Designing a minibinder against Cortexillin-1

The target is the calponin-homology domain of Cortexillin-1 from Dictyostelium discoideum.

Target sequence: IVQEKAFTAWVNSVLDKRGEKISDVGKDLSDGVKLIFFLELISSKKFNKKYDFEPKARINMIQNVALALKFLDEELKIKVQGIGSEDFVDNNKKMILGFLWTLYRKYR

Starting binder: SRLDEIERRIREVIEEEENEEVRRFLRRLLFRFRLARRFGFRRFFFGVDDDDEDDAVDAAADFFLFRFLREVPSDDVIDRLFDAFRRIFLA

In silico complex, binder last:
Amino acid sequence: IVQEKAFTAWVNSVLDKRGEKISDVGKDLSDGVKLIFFLELISSKKFNKKYDFEPKARINMIQNVALALKFLDEELKIKVQGIGSEDFVDNNKKMILGFLWTLYRKYR
Amino acid sequence: SRLDEIERRIREVIEEEENEEVRRFLRRLLFRFRLARRFGFRRFFFGVDDDDEDDAVDAAADFFLFRFLREVPSDDVIDRLFDAFRRIFLA
């Protein structure tokens, strides 16, 4: 998917401000950690909830992503309906791209 | 109006799109967008203020994008759909 490269470049341009980098948006947001970093950076708001910095189990990854989506909804007032935590954890590239496109449209 | 502009762009992109599967998805978008304009966006999308055209456009874009992404099987169709959505909603 050509869009994977474009959105990977965009996410990296944001994450660079924090010294972070990903290789592929389809795989590297699945544990929620870089997703949280990304949301903090595009919004300029601090993520204040506890999350697992190095999740090993699926449930901990789901919890991280759920917290990120909750932050997006409650703090940033952006409800992205139609995507769930499992889409990120299971590397559903199509849905992750849709999520990123939606954020790009809102923050452009 | 913003809604007139979005509808115009949808028609334009449909006319130019060579991939029949993408064209079919975009025709469904156009049909439902026009239906939502006629009967009110809040009837089709939760939490939409019918008097806020930007809110209505955002709701339509989000709804149709995720619906189509779950339906579309091939990478080429996905790439064409994103390009179409950029032209409609981000142009």
């Amino acid at each position: 998917i050509v869009q994977e490269k474009a959105f990977t470049a965009w996410v990296n341009s944001v994450l660079d401000k924090r010294g972070e980098k990903i290789s592929d948006v389809g795989k590297d947001l699945s544990d929620g950690v870089k997703l949280i970093f990304f949301l903090e950076l595009i919004s300029s708001k601090k993520f204040n909830k506890k999350y697992d910095f190095e999740p090993k189990a699926r449930i901990n990854m789901i919890q991280n992503v759920a917290l990120a989506l909750k932050f997006l909804d409650e703090e940033l007032k952006i409800k992205v309906q139609g995507i769930g935590s499992e889409d990120f954890v299971d590397n559903n590239k199509k849905m992750i791209l849709g999520f990123l496109w939606t954020l790009y449209r809102k923050y452009r | 109006s913003r809604l007139d502009e979005i509808e115009r762009r949808i028609r334009e992109v449909i006319e130019e799109e060579e991939n029949e599967e993408v064209r079919r998805f975009l025709r469904r978008l156009l049909f439902r967008f026009r239906l939502a304009r006629r009967f009110g966006f809040r009837r089709f999308f939760f939490g939409v203020d019918d008097d806020d055209e930007d809110d209505a456009v955002d709701a339509a874009a989000d709804f149709f994008l995720f619906r189509f992404l779950r339906e579309v099987p091939s990478d080429d169709v996905i790439d064409r759909l994103f390009d179409a959505f950029r032209r409609i909603f981000l142009a």

All structures and binding effects here are computed predictions, not experimental measurements.

1. Consider the binder mutations Arg70 to Tyr, Ser74 to Glu and Phe82 to Ser. Arg70 contacts target Gly82, Asp87 and Met95, Ser74 has no regular partner, and Phe82 rests against target Gln3, Leu97, Gly98 and Trp101. Is predicted binding raised, lowered or preserved? Lowered sharply, with no reliable placement of the binder. Losing a salt bridge to Asp87 and an aromatic anchor could both contribute.

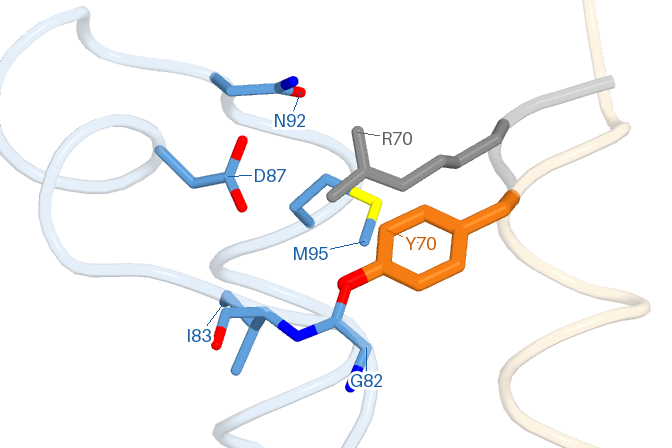
Arg70 to Tyr, overlaid on the parent's pose near target Gly82, Asp87 and Met95, with the old side chain gray, the new orange and target residues blue. In every panel, a dashed line is a polar contact in that particular model; only those that persist from model to model count as bonds in the text.

2. Suppose Asp58 to Asn and Leu90 to Ile were introduced. Asp58 forms salt bridges with target Arg105 and Lys106, while Leu90 touches target Trp101, Tyr104, Arg105 and Arg108. What would happen to binding? It is predicted to weaken. Asn58 offers only a hydrogen bond to Arg105, and Ile90 misses Tyr104; either loss could be responsible.

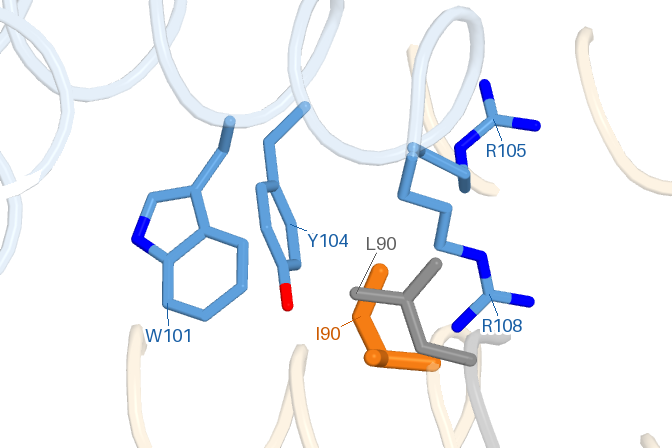
Leu90 to Ile beside target Trp101, Tyr104, Arg105 and Arg108.

3. Would Leu65 to Ile, at a helix 3 position touching target Gly98 and Trp101, bind less well than the parent? No, it is predicted to bind better, and becomes the parent. Ile65 keeps Trp101 but leaves Gly98. Branching nearer the backbone may fit better, though the contacts alone do not explain the gain.

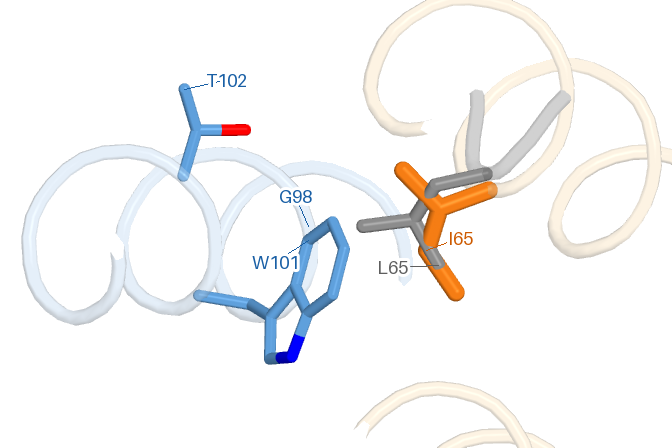
Leu65 to Ile beside target Gly98, Trp101 and Thr102.

4. Claim: Asp62 to Asn, replacing a helix 3 residue salt-bridged to target Arg105, makes a better binder. Agree or disagree? Agree, predicted binding is far better, and the mutation is kept. Asn62 lies against target Val80 and Gln81 and hydrogen-bonds to the Gln81 backbone, while binder Phe89 gains contact with Arg105. The neutral amide can donate hydrogen bonds, unlike aspartate, which may suit this target loop.

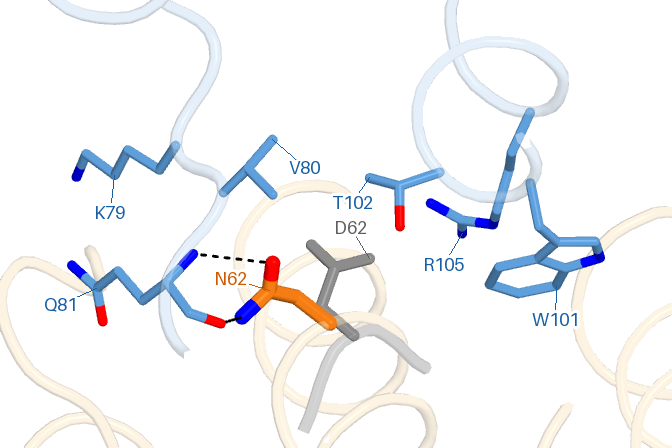
Asp62 to Asn near target Val80, Gln81 and Arg105.

5. Is Phe66 to Trp, where the helix 3 ring meets target Val80, Gly82, Ile83, Met95, Gly98 and Phe99, predicted to improve on the parent? No, it is a large step backward. No dependable complex emerges, perhaps because the indole is too bulky for this mostly nonpolar hollow.

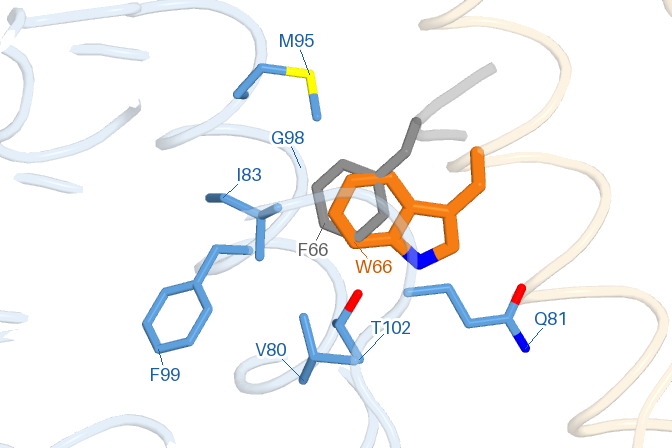
Phe66 to Trp among target Val80, Ile83, Met95 and Phe99.

6. Is complex formation favoured or disfavoured by Phe89 to Gln, at a helix 4 position resting on target Trp101 and Arg105? Strongly disfavoured, the model predicts. Gln89 still touches both and hydrogen-bonds to Arg105, but binder Leu90 loses its hold on them. The ring probably helps seat this end of the helix.

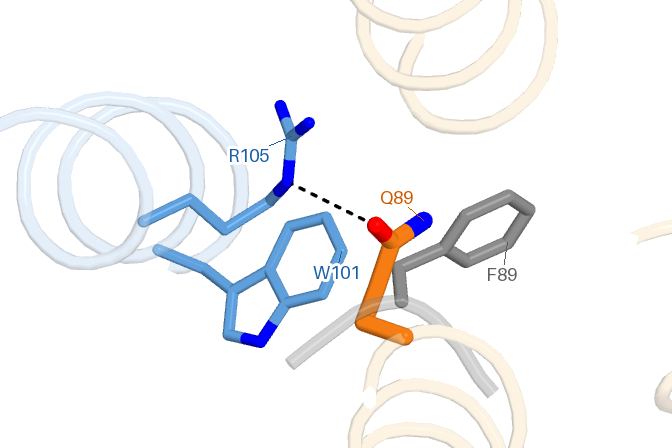
Phe89 to Gln beside target Trp101 and Arg105.

7. Consider Val48 to Ser, Leu69 to Val and Ile78 to Val. Loop residue Val48 has no lasting target contact, Leu69 touches target Lys94, and Ile78 touches target Ile1 and Lys94. Does predicted binding rise, fall or hold? It falls steeply. Both new valines reach Lys94, but the Ile1 contact and a backbone hydrogen bond to Lys94 disappear, and binder Asn62 leaves its loop partners. Shorter side chains may loosen the fit, though no single mutation can be blamed.

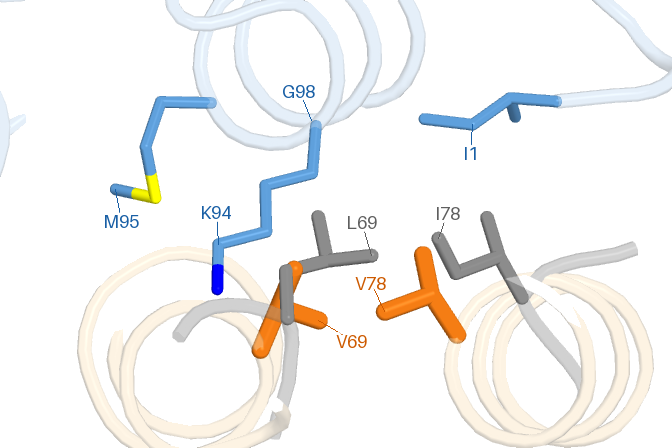
Ile78 to Val and Leu69 to Val near target Ile1, Lys94 and Met95.

8. Suppose Asn62 to Ile replaced the amide that touches target Val80 and bonds to the Gln81 backbone. What would happen to binding? It is expected to weaken greatly, and the binder's position becomes uncertain. A branched, nonpolar side chain likely suits this exposed backbone poorly because it cannot form hydrogen bonds.

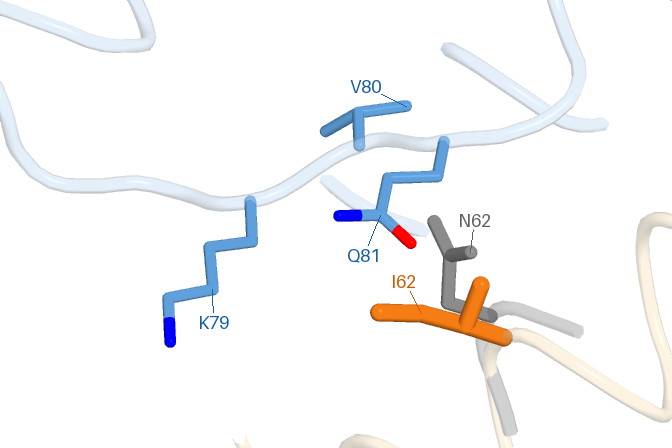
Asn62 to Ile, overlaid on the parent's pose near target Lys79, Val80 and Gln81.

9. Take Arg70 to Ala, Asp75 to Met and Phe82 to Ile. Arg70 pairs with target Asp87, Asp75 bonds to the backbone of target Ile1, and Phe82 lies against target Leu97, Gly98 and Trp101. Would this variant bind less well than the parent? Yes, far less well in the prediction, with no trustworthy arrangement. As in the first variant, positions 70 and 82 change together, so their roles cannot be separated.

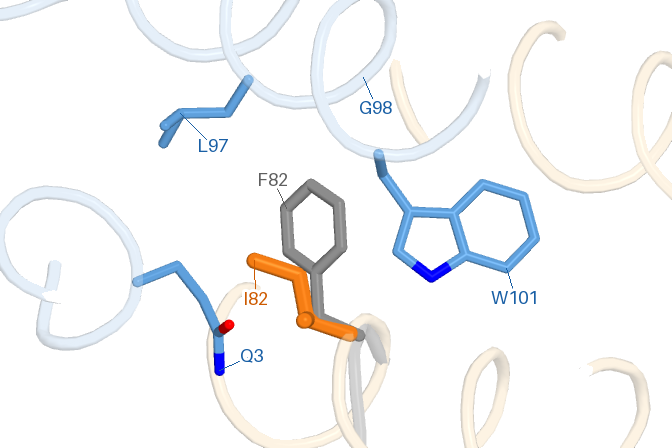
Phe82 to Ile, overlaid on the parent's pose near target Gln3, Leu97, Gly98 and Trp101.

10. Claim: Leu90 to Lys, where helix 4 meets target Trp101, Tyr104, Arg105 and Arg108, improves the binder. Agree or disagree? Disagree; modelled binding is much worse. Lys90 makes no persistent contact, plausibly because the two arginines repel it and leucine's nonpolar packing is gone.

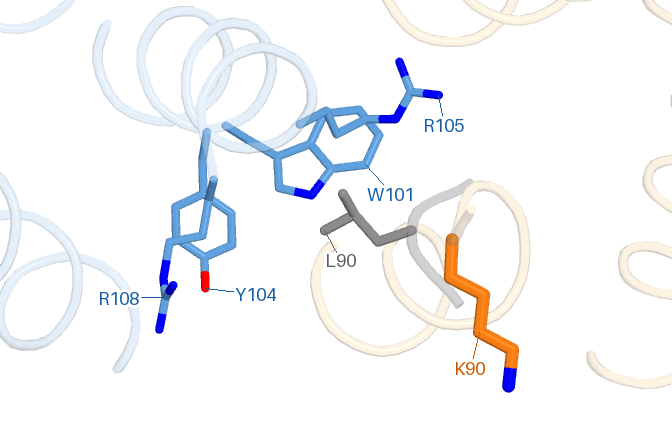
Leu90 to Lys near target Trp101, Tyr104, Arg105 and Arg108.

11. Take Asn62 to Asp and Val72 to Ala. Asn62 touches target Val80 and Gln81, and the backbone of loop residue Val72 bonds to target Lys94. Is an improvement predicted? No, a step backward. Asp62 pairs with target Arg105 and Lys106, Ala72 only grazes Lys94, and binder Arg70 loses its salt bridge. This fits the earlier preference for asparagine, although Ala72 may contribute.

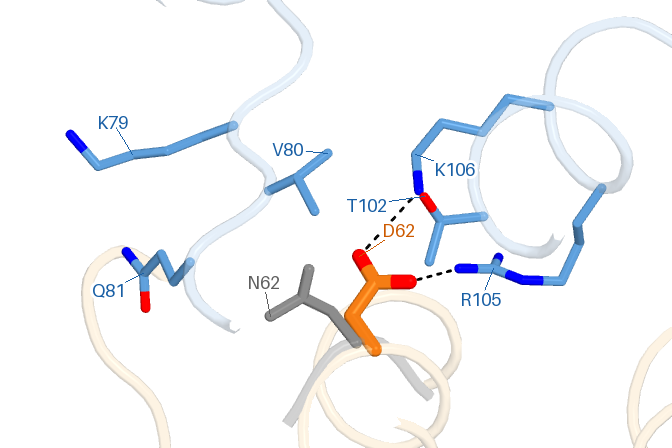
Asn62 to Asp near target Val80, Gln81, Arg105 and Lys106.

12. Is complex formation favoured or disfavoured by Asp58 to Tyr, Asn62 to Tyr and Arg70 to Glu, replacing partners of target Arg105 and Lys106, Gln81, and Asp87, respectively? Heavily disfavoured in the model, which finds no convincing binding mode. Likely causes include lost salt bridges, crowding by the tyrosines and repulsion between Glu70 and Asp87.

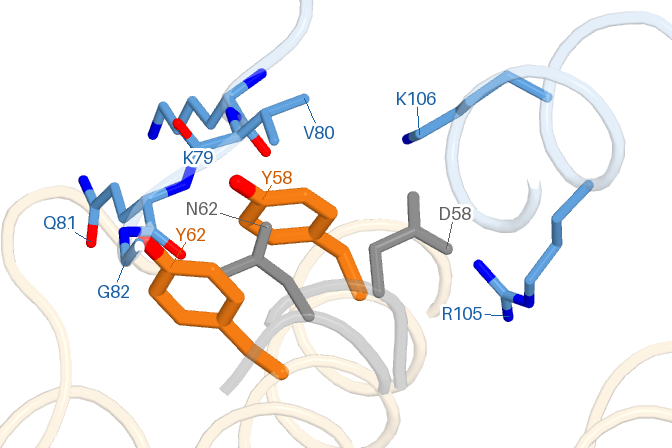
Asn62 to Tyr and Asp58 to Tyr, overlaid on the parent's pose near target Gln81, Arg105 and Lys106.

13. Consider Ala61 to Glu and Phe66 to Leu. Ala61 touches target Trp101, and Phe66 fills the hollow around target Met95 and Phe99. Do they raise, lower or preserve predicted binding? They roughly preserve it, and the parent stays. Glu61 forms a salt bridge with target Arg105, Leu66 keeps only Met95 and Gly98, and binder Asn62 shifts to target Thr102 and Arg105. Gains may offset losses, or both mutations may matter little.

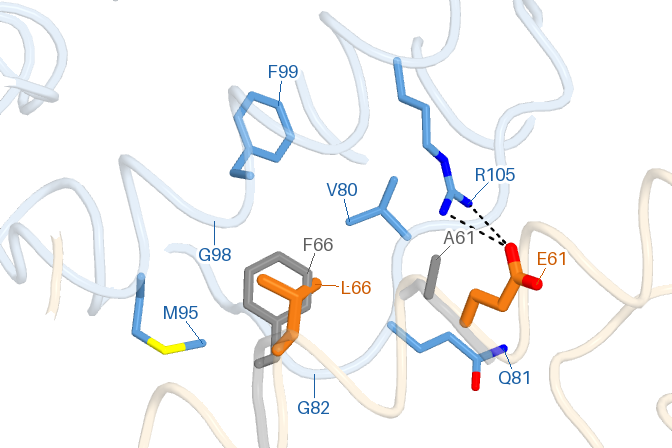
Phe66 to Leu and Ala61 to Glu near target Met95, Gly98 and Arg105.

14. Suppose Ile65 to Leu were introduced where the binder leans on target Trp101. What would happen to binding? It is predicted to weaken greatly. Leu65 regains target Gly98, but binder Asp79 loses a hydrogen bond to target Gln3, and Phe89 its packing against target Arg105. Isoleucine may therefore help by positioning neighbouring helix 4.

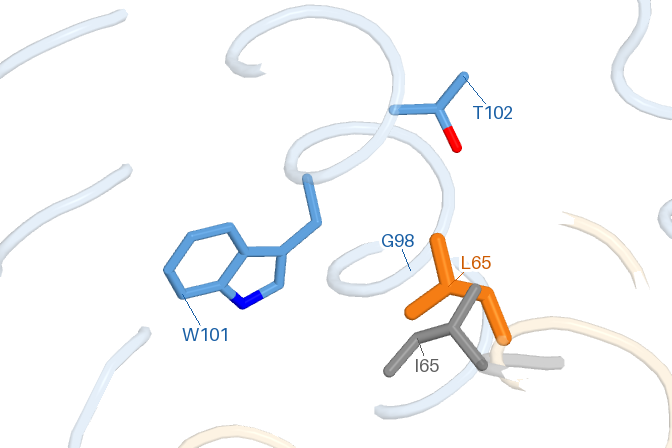
Ile65 to Leu beside target Gly98, Trp101 and Thr102.

15. Take Asp55 to Glu and Arg86 to Asn. Asp55 has no stable target partner, and Arg86 in helix 4 just brushes target Trp101 and Tyr104. Would this variant bind less well than the parent? No, it is predicted to bind better, and both mutations carry forward. Asn86 hydrogen-bonds to Trp101 while Glu55 remains unengaged, making that bond a plausible but untested explanation.

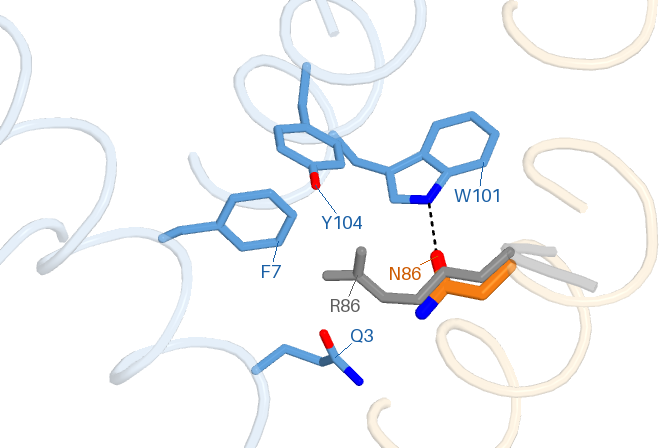
Arg86 to Asn near target Gln3, Phe7, Trp101 and Tyr104.

16. Claim: Phe64 to Gly, Phe66 to Leu and Val72 to Ala together beat the parent. Phe64 makes no consistent target contact, Phe66 occupies the hollow by target Met95, and Val72's backbone bonds to target Lys94. Agree or disagree? Agree, computed binding improves, and all three are kept. Gly64 stays out of contact, Leu66 touches just target Met95 and Gly98, and Ala72 retains the backbone bond. Binder Asn62 trades its Gln81 bond for contact with target Thr102, Arg70 adds a backbone bond to Lys94, and Leu90 regains packing against target Arg108. The binder may settle differently, but no single mutation can be credited.

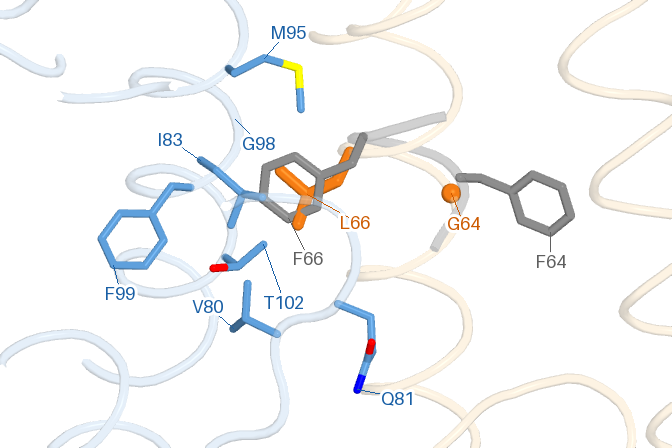
Phe66 to Leu and Phe64 to Gly, with target Met95, Gly98, Phe99 and Thr102.

This last variant is the best overall, predicted to bind far better than the start: SRLDEIERRIREVIEEEENEEVRRFLRRLLFRFRLARRFGFRRFFFGVDDDDEDEAVDAAANFGILRFLREAPSDDVIDRLFDAFNRIFLA

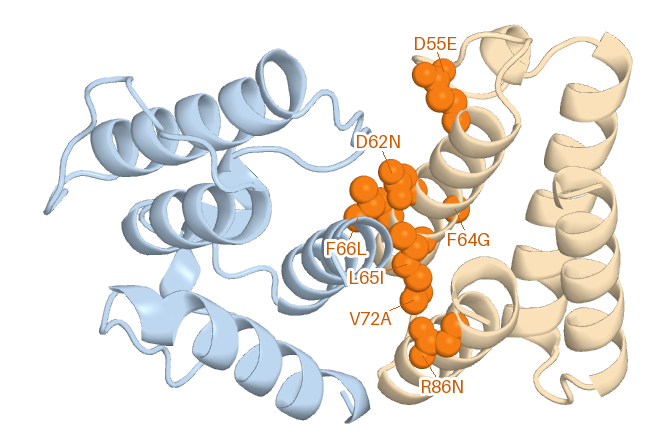
The final complex, with the target pale blue, the binder pale orange and side chains that differ from the start as orange spheres.

What does this target want from a binder? The predictions favour nonpolar packing around target Trp101, supplied by binder Ile65, Phe82, Phe85, Phe89 and Leu90. Single mutations support isoleucine over leucine at 65, phenylalanine over glutamine at 89 and leucine over lysine at 90. Position 66 accommodates phenylalanine or, alongside other mutations, leucine.

Around that core, they favour a small neutral amide at binder position 62, although its partner varies: in the final design it bonds to the backbone of target Lys79. That design also pairs Asp58 with target Arg105 and Lys106, Arg70 with target Asp87, and Asn86 with target Trp101. The predictions argue against tryptophan at 66, aspartate or isoleucine at 62 and positive charge at 90. On the weaker evidence of combined mutations, they also discourage replacing Asp58, Arg70 or Phe82, or shortening Leu69 and Ile78.